# Reading a nanobody interface with a SnoaL-like protein

The starting design is a 116-residue nanobody set against a SnoaL-like domain-containing protein from Actinomycetes. Every structure and binding outcome here is a prediction from a computed interface, and none is measured.

Target sequence: MTAQTRETVQAYHRARFDGDVTAAAAELAGTFTFRSPLIESADTRGHLDGLAAFVGIVTGVDLISELYGETEATLVYDVHTATPVGTQHTAEHFRLRDGKIEAITLIFDATRWHPLMAAVQR

Starting design: EVQLVESGGGLVQPGRSLTLSCAASGFSVSDDVMGWYRQAPGKQRELVAAIYGDFIYYADSVKGRFTISRDNAKNSIYLQMNSLRPEDTALYYCAALSFSAFKRYWGQGTQVTVSS

In silico complex, binder last:
């Protein structure tokens, strides 16, 4: 059970940062929801499209910590980006059901993202 | 419709220079994070340089040799590649990342070959 949670979350983490959206999507439940300081969504396709776009400006990921329970996981990592934000210190909580990820809560300081997001959305 | 058209690739000797151009239509290059990517045979596509406003990023492998620039009047970005090396050989792509659409647009690529 904890081994299954680890396998699912590790596969998702690797696939998304490798840009393999199809493989990442395979780890998500049909009821998938996503929440971050910038975005809240229940739209799996929209989330995956945005993720694919974001990964294109990711220049590196340093995994710091991994914690796995039976139906949840937490990853702590730094995401290096080709944007004025630079490096984002990130905590990511996963809730699983039936071996699939049904909810992600992404936690990071959004202060430096807000000016960038406002300019792009004009 | 969004389009990105690269040009300027070719065959050059090591140590020489080459300038790539990317003409955009359907959006303003000032609105998006614009970037140059490259993919060598058998390797994954990698980000080489990016530009947004006054912000510029370079991959470590090209710092000091490559320069990205933007011309808003021509709605284009450029990559000046100096001191070219055989390991710079790749298909070079222009790309735009739209945060408002959460979508990335690609050009068809232009080949750069650096050979002794």
């Amino acid at each position: 059970m904890t081994a299954q949670t680890r396998e699912t979350v590790q596969a998702y983490h690797r696939a998304r940062f490798d840009g393999d959206v199809t493989a990442a999507a395979a780890e998500l439940a049909g009821t998938f929801t996503f929440r971050s300081p910038l975005i809240e969504s229940a739209d799996t396709r929209g989330h995956l499209d945005g993720l694919a776009a974001f990964v294109g400006i990711v220049t590196g990921v340093d995994l710091i910590s991994e914690l796995y329970g039976e139906t949840e996981a937490t990853l702590v990592y730094d995401v290096h980006t080709a944007t004025p934000v630079g490096t984002q210190h990130t905590a990511e909580h996963f809730r699983l059901r039936d071996g699939k990820i049904e909810a992600i809560t992404l936690i990071f300081d959004a202060t430096r993202w807000h000016p960038l997001m406002a300019a792009v959305q004009r | 419709e969004v389009q990105l058209v690269e040009s300027g690739g070719g065959l050059v000797q090591p140590g020489r220079s080459l300038t790539l151009s990317c003409a955009a239509s359907g959006f303003s290059v000032s609105d998006d994070v614009m970037g140059w990517y490259r993919q060598a045979p058998g390797k994954q596509r990698e980000l080489v340089a990016a530009i947004y406003g006054d912000f510029i990023y370079y991959a470590d492998s090209v710092k000091g040799r490559f320069t990205i620039s933007r011309d808003n009047a021509k709605n284009s970005i450029y990559l000046q590649m100096n001191s070219l090396r055989p390991e710079d050989t790749a298909l070079y792509y222009c790309a735009a990342l739209s945060f408002s659409a959460f979508k990335r647009y690609w050009g068809q690529g232009t080949q750069v070959t650096v050979s002794s």

Numbering runs sequentially along each chain, with no antibody scheme. In the binder's CDR3, Leu97, Phe102 and Arg104 lie along the target helix spanning Gly50 to Ile57, while Phe99 and Ser100 face the target's C-terminal stretch. Tyr52, Phe55 and Tyr57 of CDR2 gather around the target loop from Ala82 to Pro84. Framework Tyr37 hydrogen-bonds to the backbone of target Gly56, and Asp31 of CDR1 forms a salt bridge with target Arg122.

## F99D

Does F99D leave predicted binding intact?

Result: No, it severely impairs it. Phe99 in CDR3 rests against target Trp113, Leu116, Met117 and Val120, whereas the aspartate variant cannot be placed reliably. A charge is probably costly to bury among such hydrophobic side chains. The starting design remains the current lead.

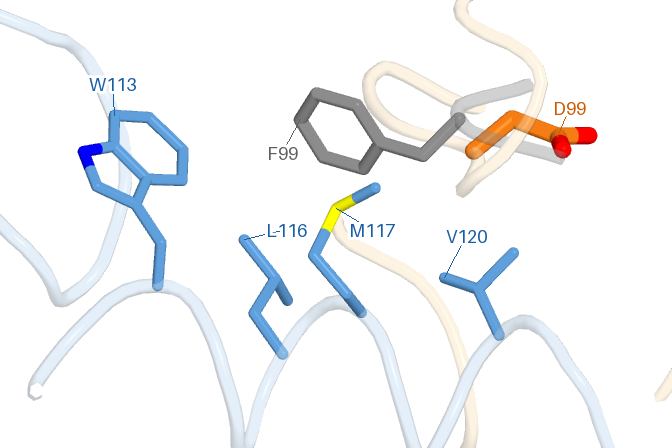
F99D, with the old side chain in gray, the new one in orange, and target Trp113, Leu116, Met117 and Val120 in blue. In every panel, a dashed line is a polar contact in that particular model; the discussion ignores those that don't recur across predictions.

## F99N

Does F99N reduce the binder's modelled hold on the target?

Result: Yes, the predicted hold is reduced. Asparagine also yields no dependable pose, though the penalty is smaller than with aspartate. Since it is similar in size but neutral, the comparison suggests that losing the ring hurts and adding a charge hurts further.

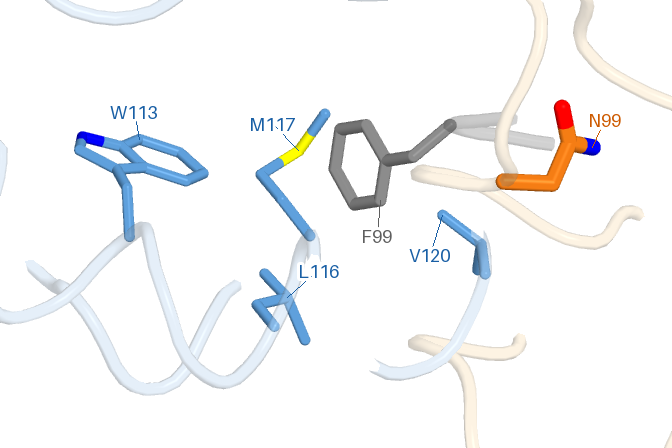
F99N beside target Trp113, Leu116, Met117 and Val120.

## S100D

Is S100D harmful or helpful to the modelled complex?

Result: Neither; it is roughly neutral. Ser100 in CDR3 touches target Val120, while aspartate only grazes target Met117 and Gln121. The charge may be tolerated because it sits at the edge of the interface. Serine stays.

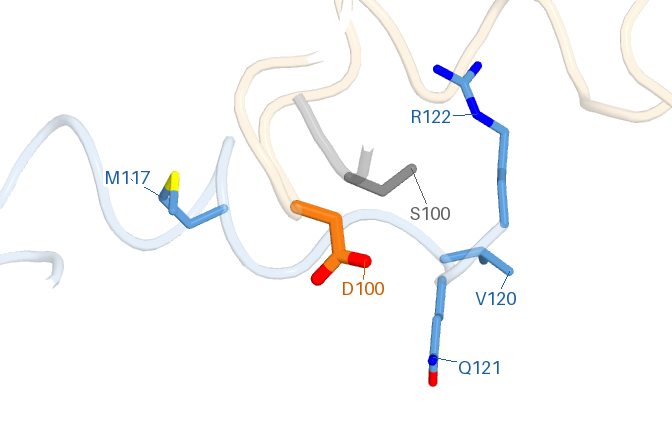
S100D near target Met117, Val120, Gln121 and Arg122.

## Y57P

Does predicted binding survive Y57P unharmed?

Result: No, it suffers badly. The binder's Tyr57 lies against target Thr59 and Ala82, and with proline no trustworthy arrangement emerges. Proline both removes the aromatic ring and constrains the backbone, and either could be responsible.

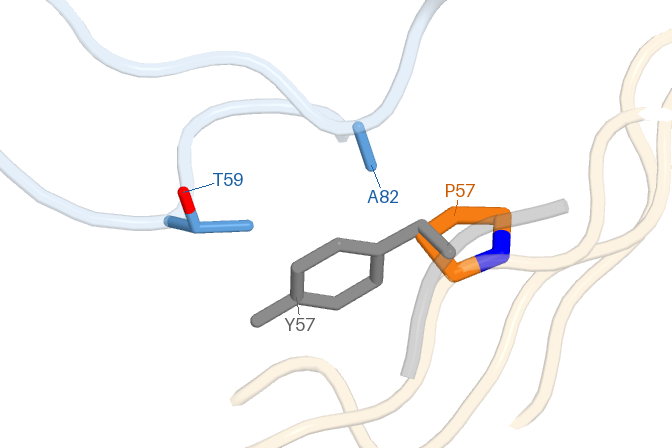
Y57P with target Thr59 and Ala82.

## F102H

Is F102H expected to loosen the binder's hold?

Result: Yes, the predicted hold weakens. Phe102 in CDR3 covers target Gly50, and histidine keeps that contact while also reaching target Ile39. The added contact does not help, perhaps because a smaller, more polar ring suits this surface less well.

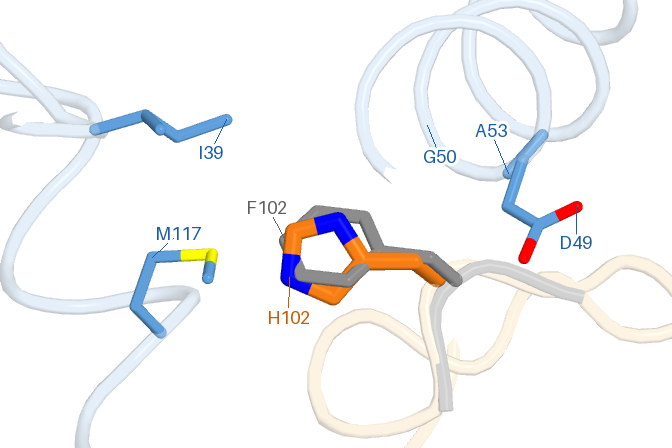
F102H among target Ile39, Asp49, Gly50, Ala53 and Met117.

## L97F

Does L97F harm or help the predicted complex?

Result: It helps greatly. Leu97 in CDR3 meets target Ala53 and Ile57, and phenylalanine keeps both while adding target Phe54. Binder Phe102 now reaches that same residue, and binder Arg104 gains a hydrogen bond to the backbone of target Ala53. The larger ring appears to seat CDR3 more snugly on the helix. This variant becomes the current lead.

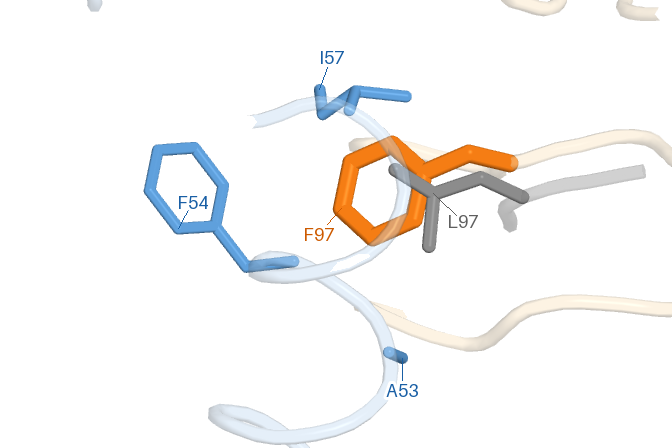
L97F against target Ala53, Phe54 and Ile57.

## F102W

Does F102W leave predicted binding intact?

Result: Yes, and it improves it. Tryptophan retains the contacts with target Gly50 and Phe54, extends to Trp113 and Met117, and hydrogen-bonds to the Gly50 backbone. Binder Phe99 also picks up target Thr83. Histidine can donate a hydrogen bond too, so the indole's advantage probably lies in pairing a donor with a broad hydrophobic face. F102W joins L97F in the current lead.

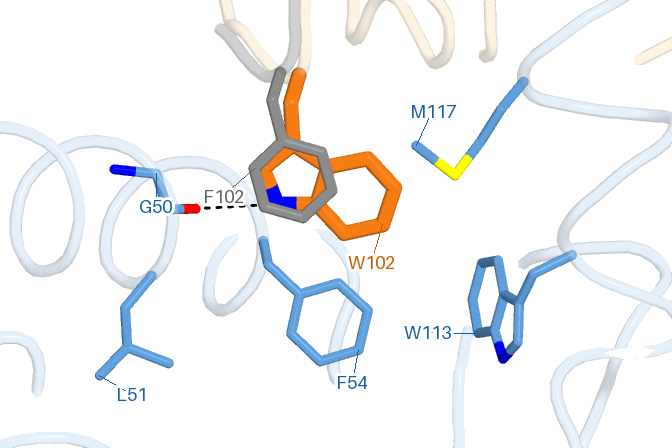
F102W among target Gly50, Leu51, Phe54, Trp113 and Met117.

## Y57L

Does Y57L reduce how well the binder is predicted to hold on?

Result: Yes, sharply. Leucine at this CDR2 position still touches target Ala82 but loses Thr59. It lacks proline's backbone constraint, so the tyrosine side chain itself seems to matter, perhaps for its reach across both residues.

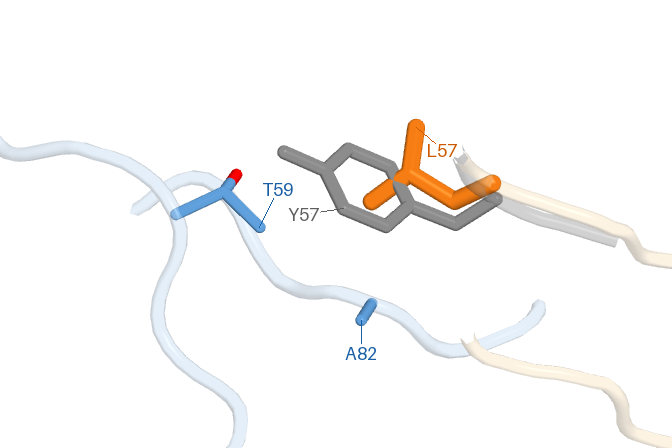
Y57L beside target Thr59 and Ala82.

## F55L

Is F55L harmful or helpful to the computed complex?

Result: Neither; little changes. Phe55 in CDR2 covers target Ala82, Thr83 and Pro84, and leucine gives up Pro84. Binder Asp31, Tyr57 and Phe99 lose contact with target Val120, Ala82 and Met117, respectively, while binder Val33 gains target Ile57. The contacts do not explain why these losses cost so little. Phenylalanine stays.

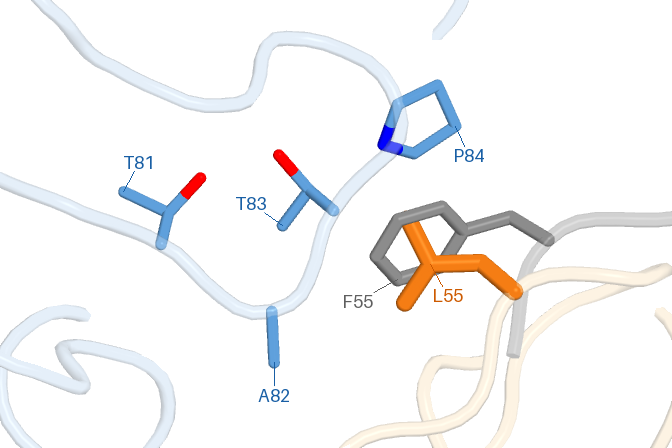
F55L along target Thr81, Ala82, Thr83 and Pro84.

## Y57I

Does Y57I preserve predicted binding?

Result: No, it greatly impairs it. Where tyrosine spans target Thr59 and Ala82, isoleucine leaves the binder's placement uncertain. Together with leucine, this suggests that hydrophobicity alone cannot replace the long, flat side chain.

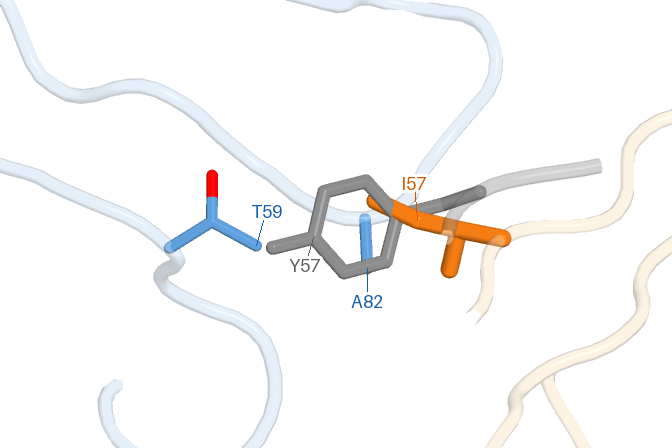
Y57I near target Thr59 and Ala82.

## D31I

Does D31I weaken the modelled hold on the target?

Result: Yes, the predicted hold is reduced. In the current lead, Asp31 of CDR1 touches target Val120, and its neighbour Asp32 makes the salt bridge to target Arg122. Isoleucine finds no lasting contact, and both that bridge and binder Phe27's contact with Arg122 disappear. Asp31 may help position the surrounding loop.

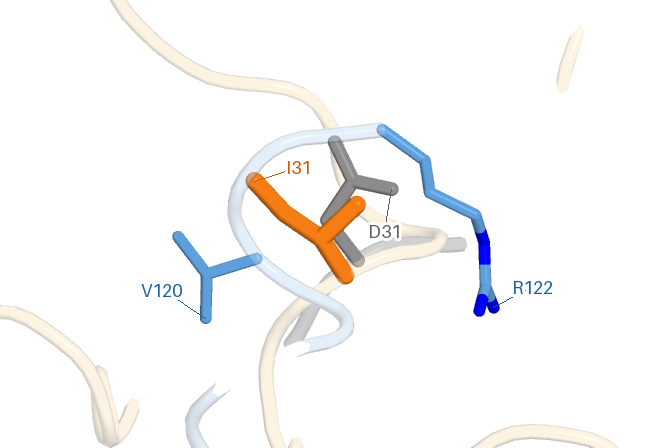
D31I with target Val120 and Arg122.

## F99T

Is F99T predicted to harm or help the complex?

Result: To harm it. Binder Phe99 now spans target Thr83, Trp113, Leu116 and Met117. Threonine keeps only Leu116, adding a hydrogen bond to its backbone. That bond apparently cannot repay the loss of broad hydrophobic packing.

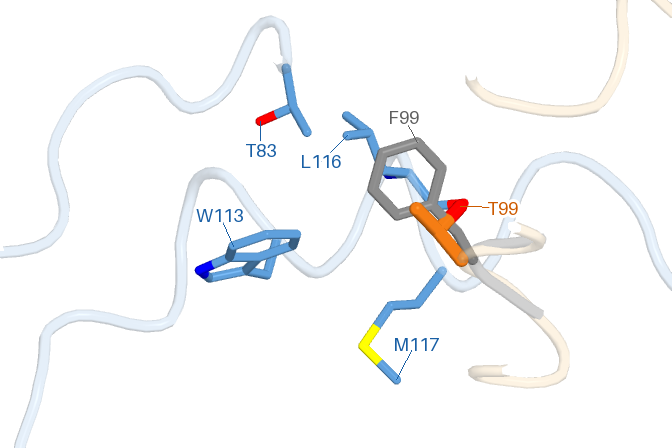
F99T among target Thr83, Trp113, Leu116 and Met117.

## R104W

Does R104W leave modelled binding intact?

Result: No, it impairs it. Arg104 in CDR3 lies over target Ala53 and Gly56 and hydrogen-bonds to the backbone of target Ala52 and Ala53. Tryptophan keeps all but the Ala52 bond and adds target Ile57. In the framework, Gln44 gains a hydrogen bond to the backbone of target Asp18, but Tyr37 loses its packing against target Gly56. The bulky indole may crowd this part of the interface.

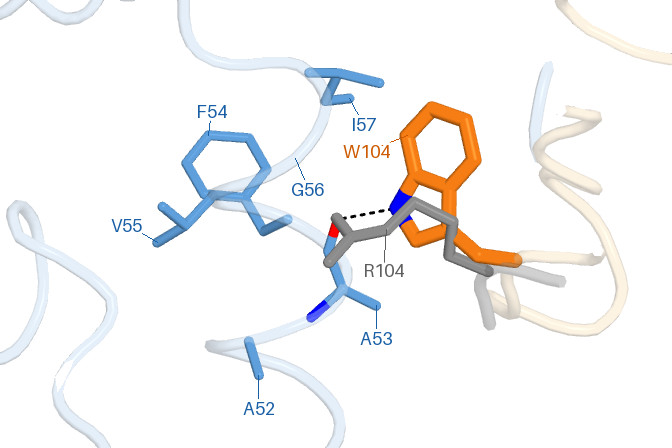
R104W along the target stretch from Ala52 to Ile57.

## R104L

Does R104L reduce the binder's expected hold?

Result: No, the predicted hold becomes firmer. Leucine gives up arginine's hydrogen bonds but stays against target Ala53 and Gly56. Binder Trp102 gains target Leu38, and binder Gln44 again bonds to target Asp18. Since that bond also appears with R104W, a compact nonpolar fit is the likelier explanation. R104L joins the current lead.

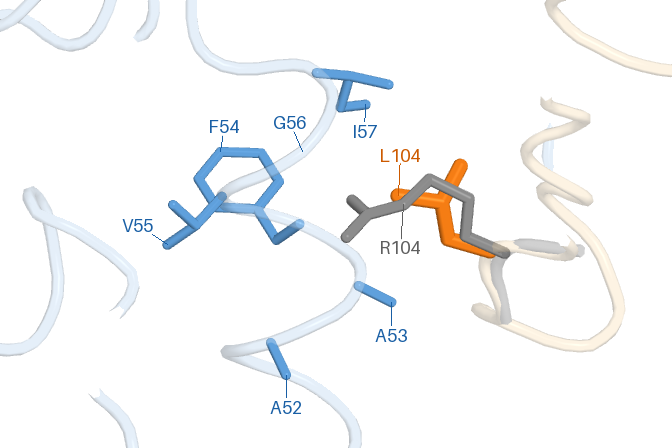
R104L along the target stretch from Ala52 to Ile57.

## S98D

Is S98D harmful or helpful to the modelled complex?

Result: Harmful. Ser98 in CDR3 only brushes target Arg122, whereas aspartate rests against it and forms a salt bridge. The contacts alone do not explain the decline. Stripping water from the carboxylate may cost more than the bridge returns.

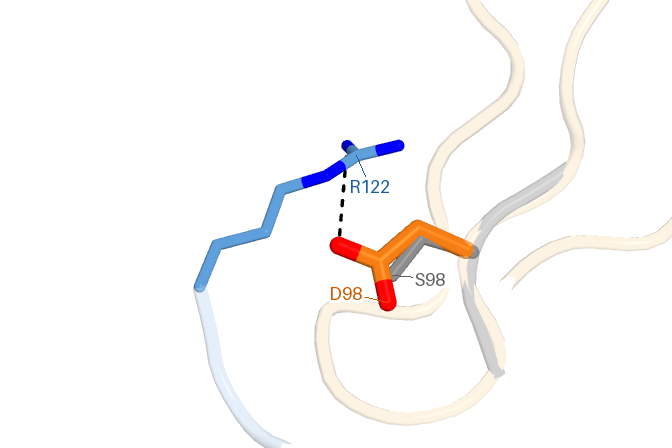
S98D beside target Arg122.

## F97M

Does predicted binding stay intact with F97M?

Result: No, it weakens. Methionine touches target Ala53 and Ile57, just as Phe97 does in the current lead. However, binder Gln44, Ser100 and Trp102 lose their hydrogen bonds to the backbone of target Asp18, Val120 and Gly50, respectively. The rigid ring may brace the interface in a way that neither methionine nor the original leucine does.

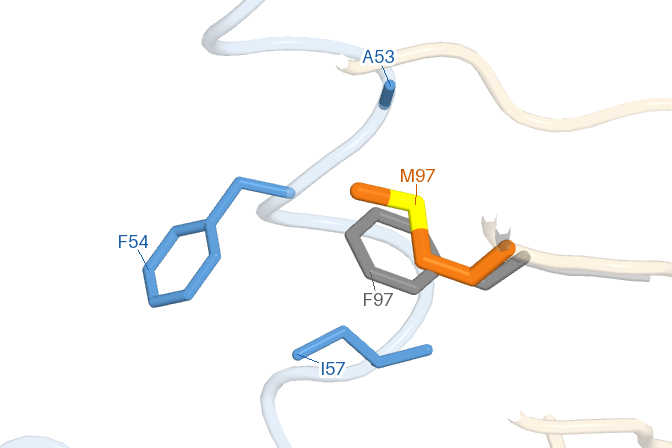
F97M against target Ala53, Phe54 and Ile57.

## F55Y

Does F55Y loosen the computed hold on the target?

Result: No, the predicted hold is essentially unaffected. Tyrosine in CDR2 keeps target Ala82 and Thr83, loses Pro84 and hydrogen-bonds to the Thr81 backbone. The trade appears about even, and phenylalanine is retained.

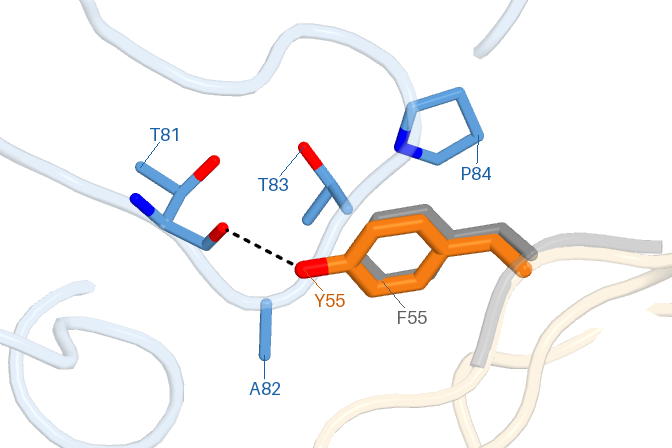
F55Y along target Thr81, Ala82, Thr83 and Pro84.

## L97F+F102W+R104L

The best design of the series carries L97F+F102W+R104L, all in CDR3. Its interface is modelled with confidence, and its predicted binding is far better than that of the start.

Final sequence: EVQLVESGGGLVQPGRSLTLSCAASGFSVSDDVMGWYRQAPGKQRELVAAIYGDFIYYADSVKGRFTISRDNAKNSIYLQMNSLRPEDTALYYCAAFSFSAWKLYWGQGTQVTVSS

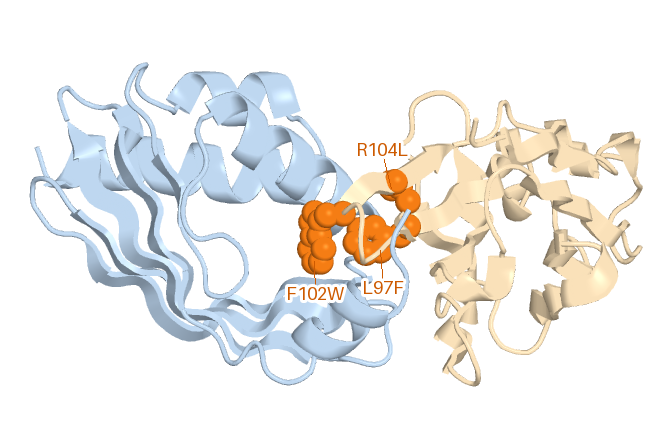
The whole final complex, with the target in pale blue, the binder in pale orange and the side chains that differ from the start as orange spheres.

## What does this target want from a binder?

The predictions favor a hydrophobic CDR3 with side chains sized to their sites. Phenylalanine suits binder position 97, against target Ala53 and Ile57, and position 99, against target Trp113, Leu116 and Met117. Tryptophan at 102 reaches both target helices and bonds to the Gly50 backbone. At 104, compact leucine is favored over arginine or tryptophan.

Outside CDR3, the predictions favor keeping binder Tyr57 across target Thr59 and Ala82, and binder Asp31 beside the salt bridge from Asp32 to target Arg122. There is more freedom at binder position 55, which accepts leucine or tyrosine, and at 100, which accepts aspartate in the starting design.

They disfavor small polar or charged residues at binder position 99, proline or branched aliphatic residues at 57, histidine at 102, methionine at 97, isoleucine at 31 and aspartate at 98. On this surface, well-fitted nonpolar packing is a better guide to predicted binding than an extra hydrogen bond or salt bridge.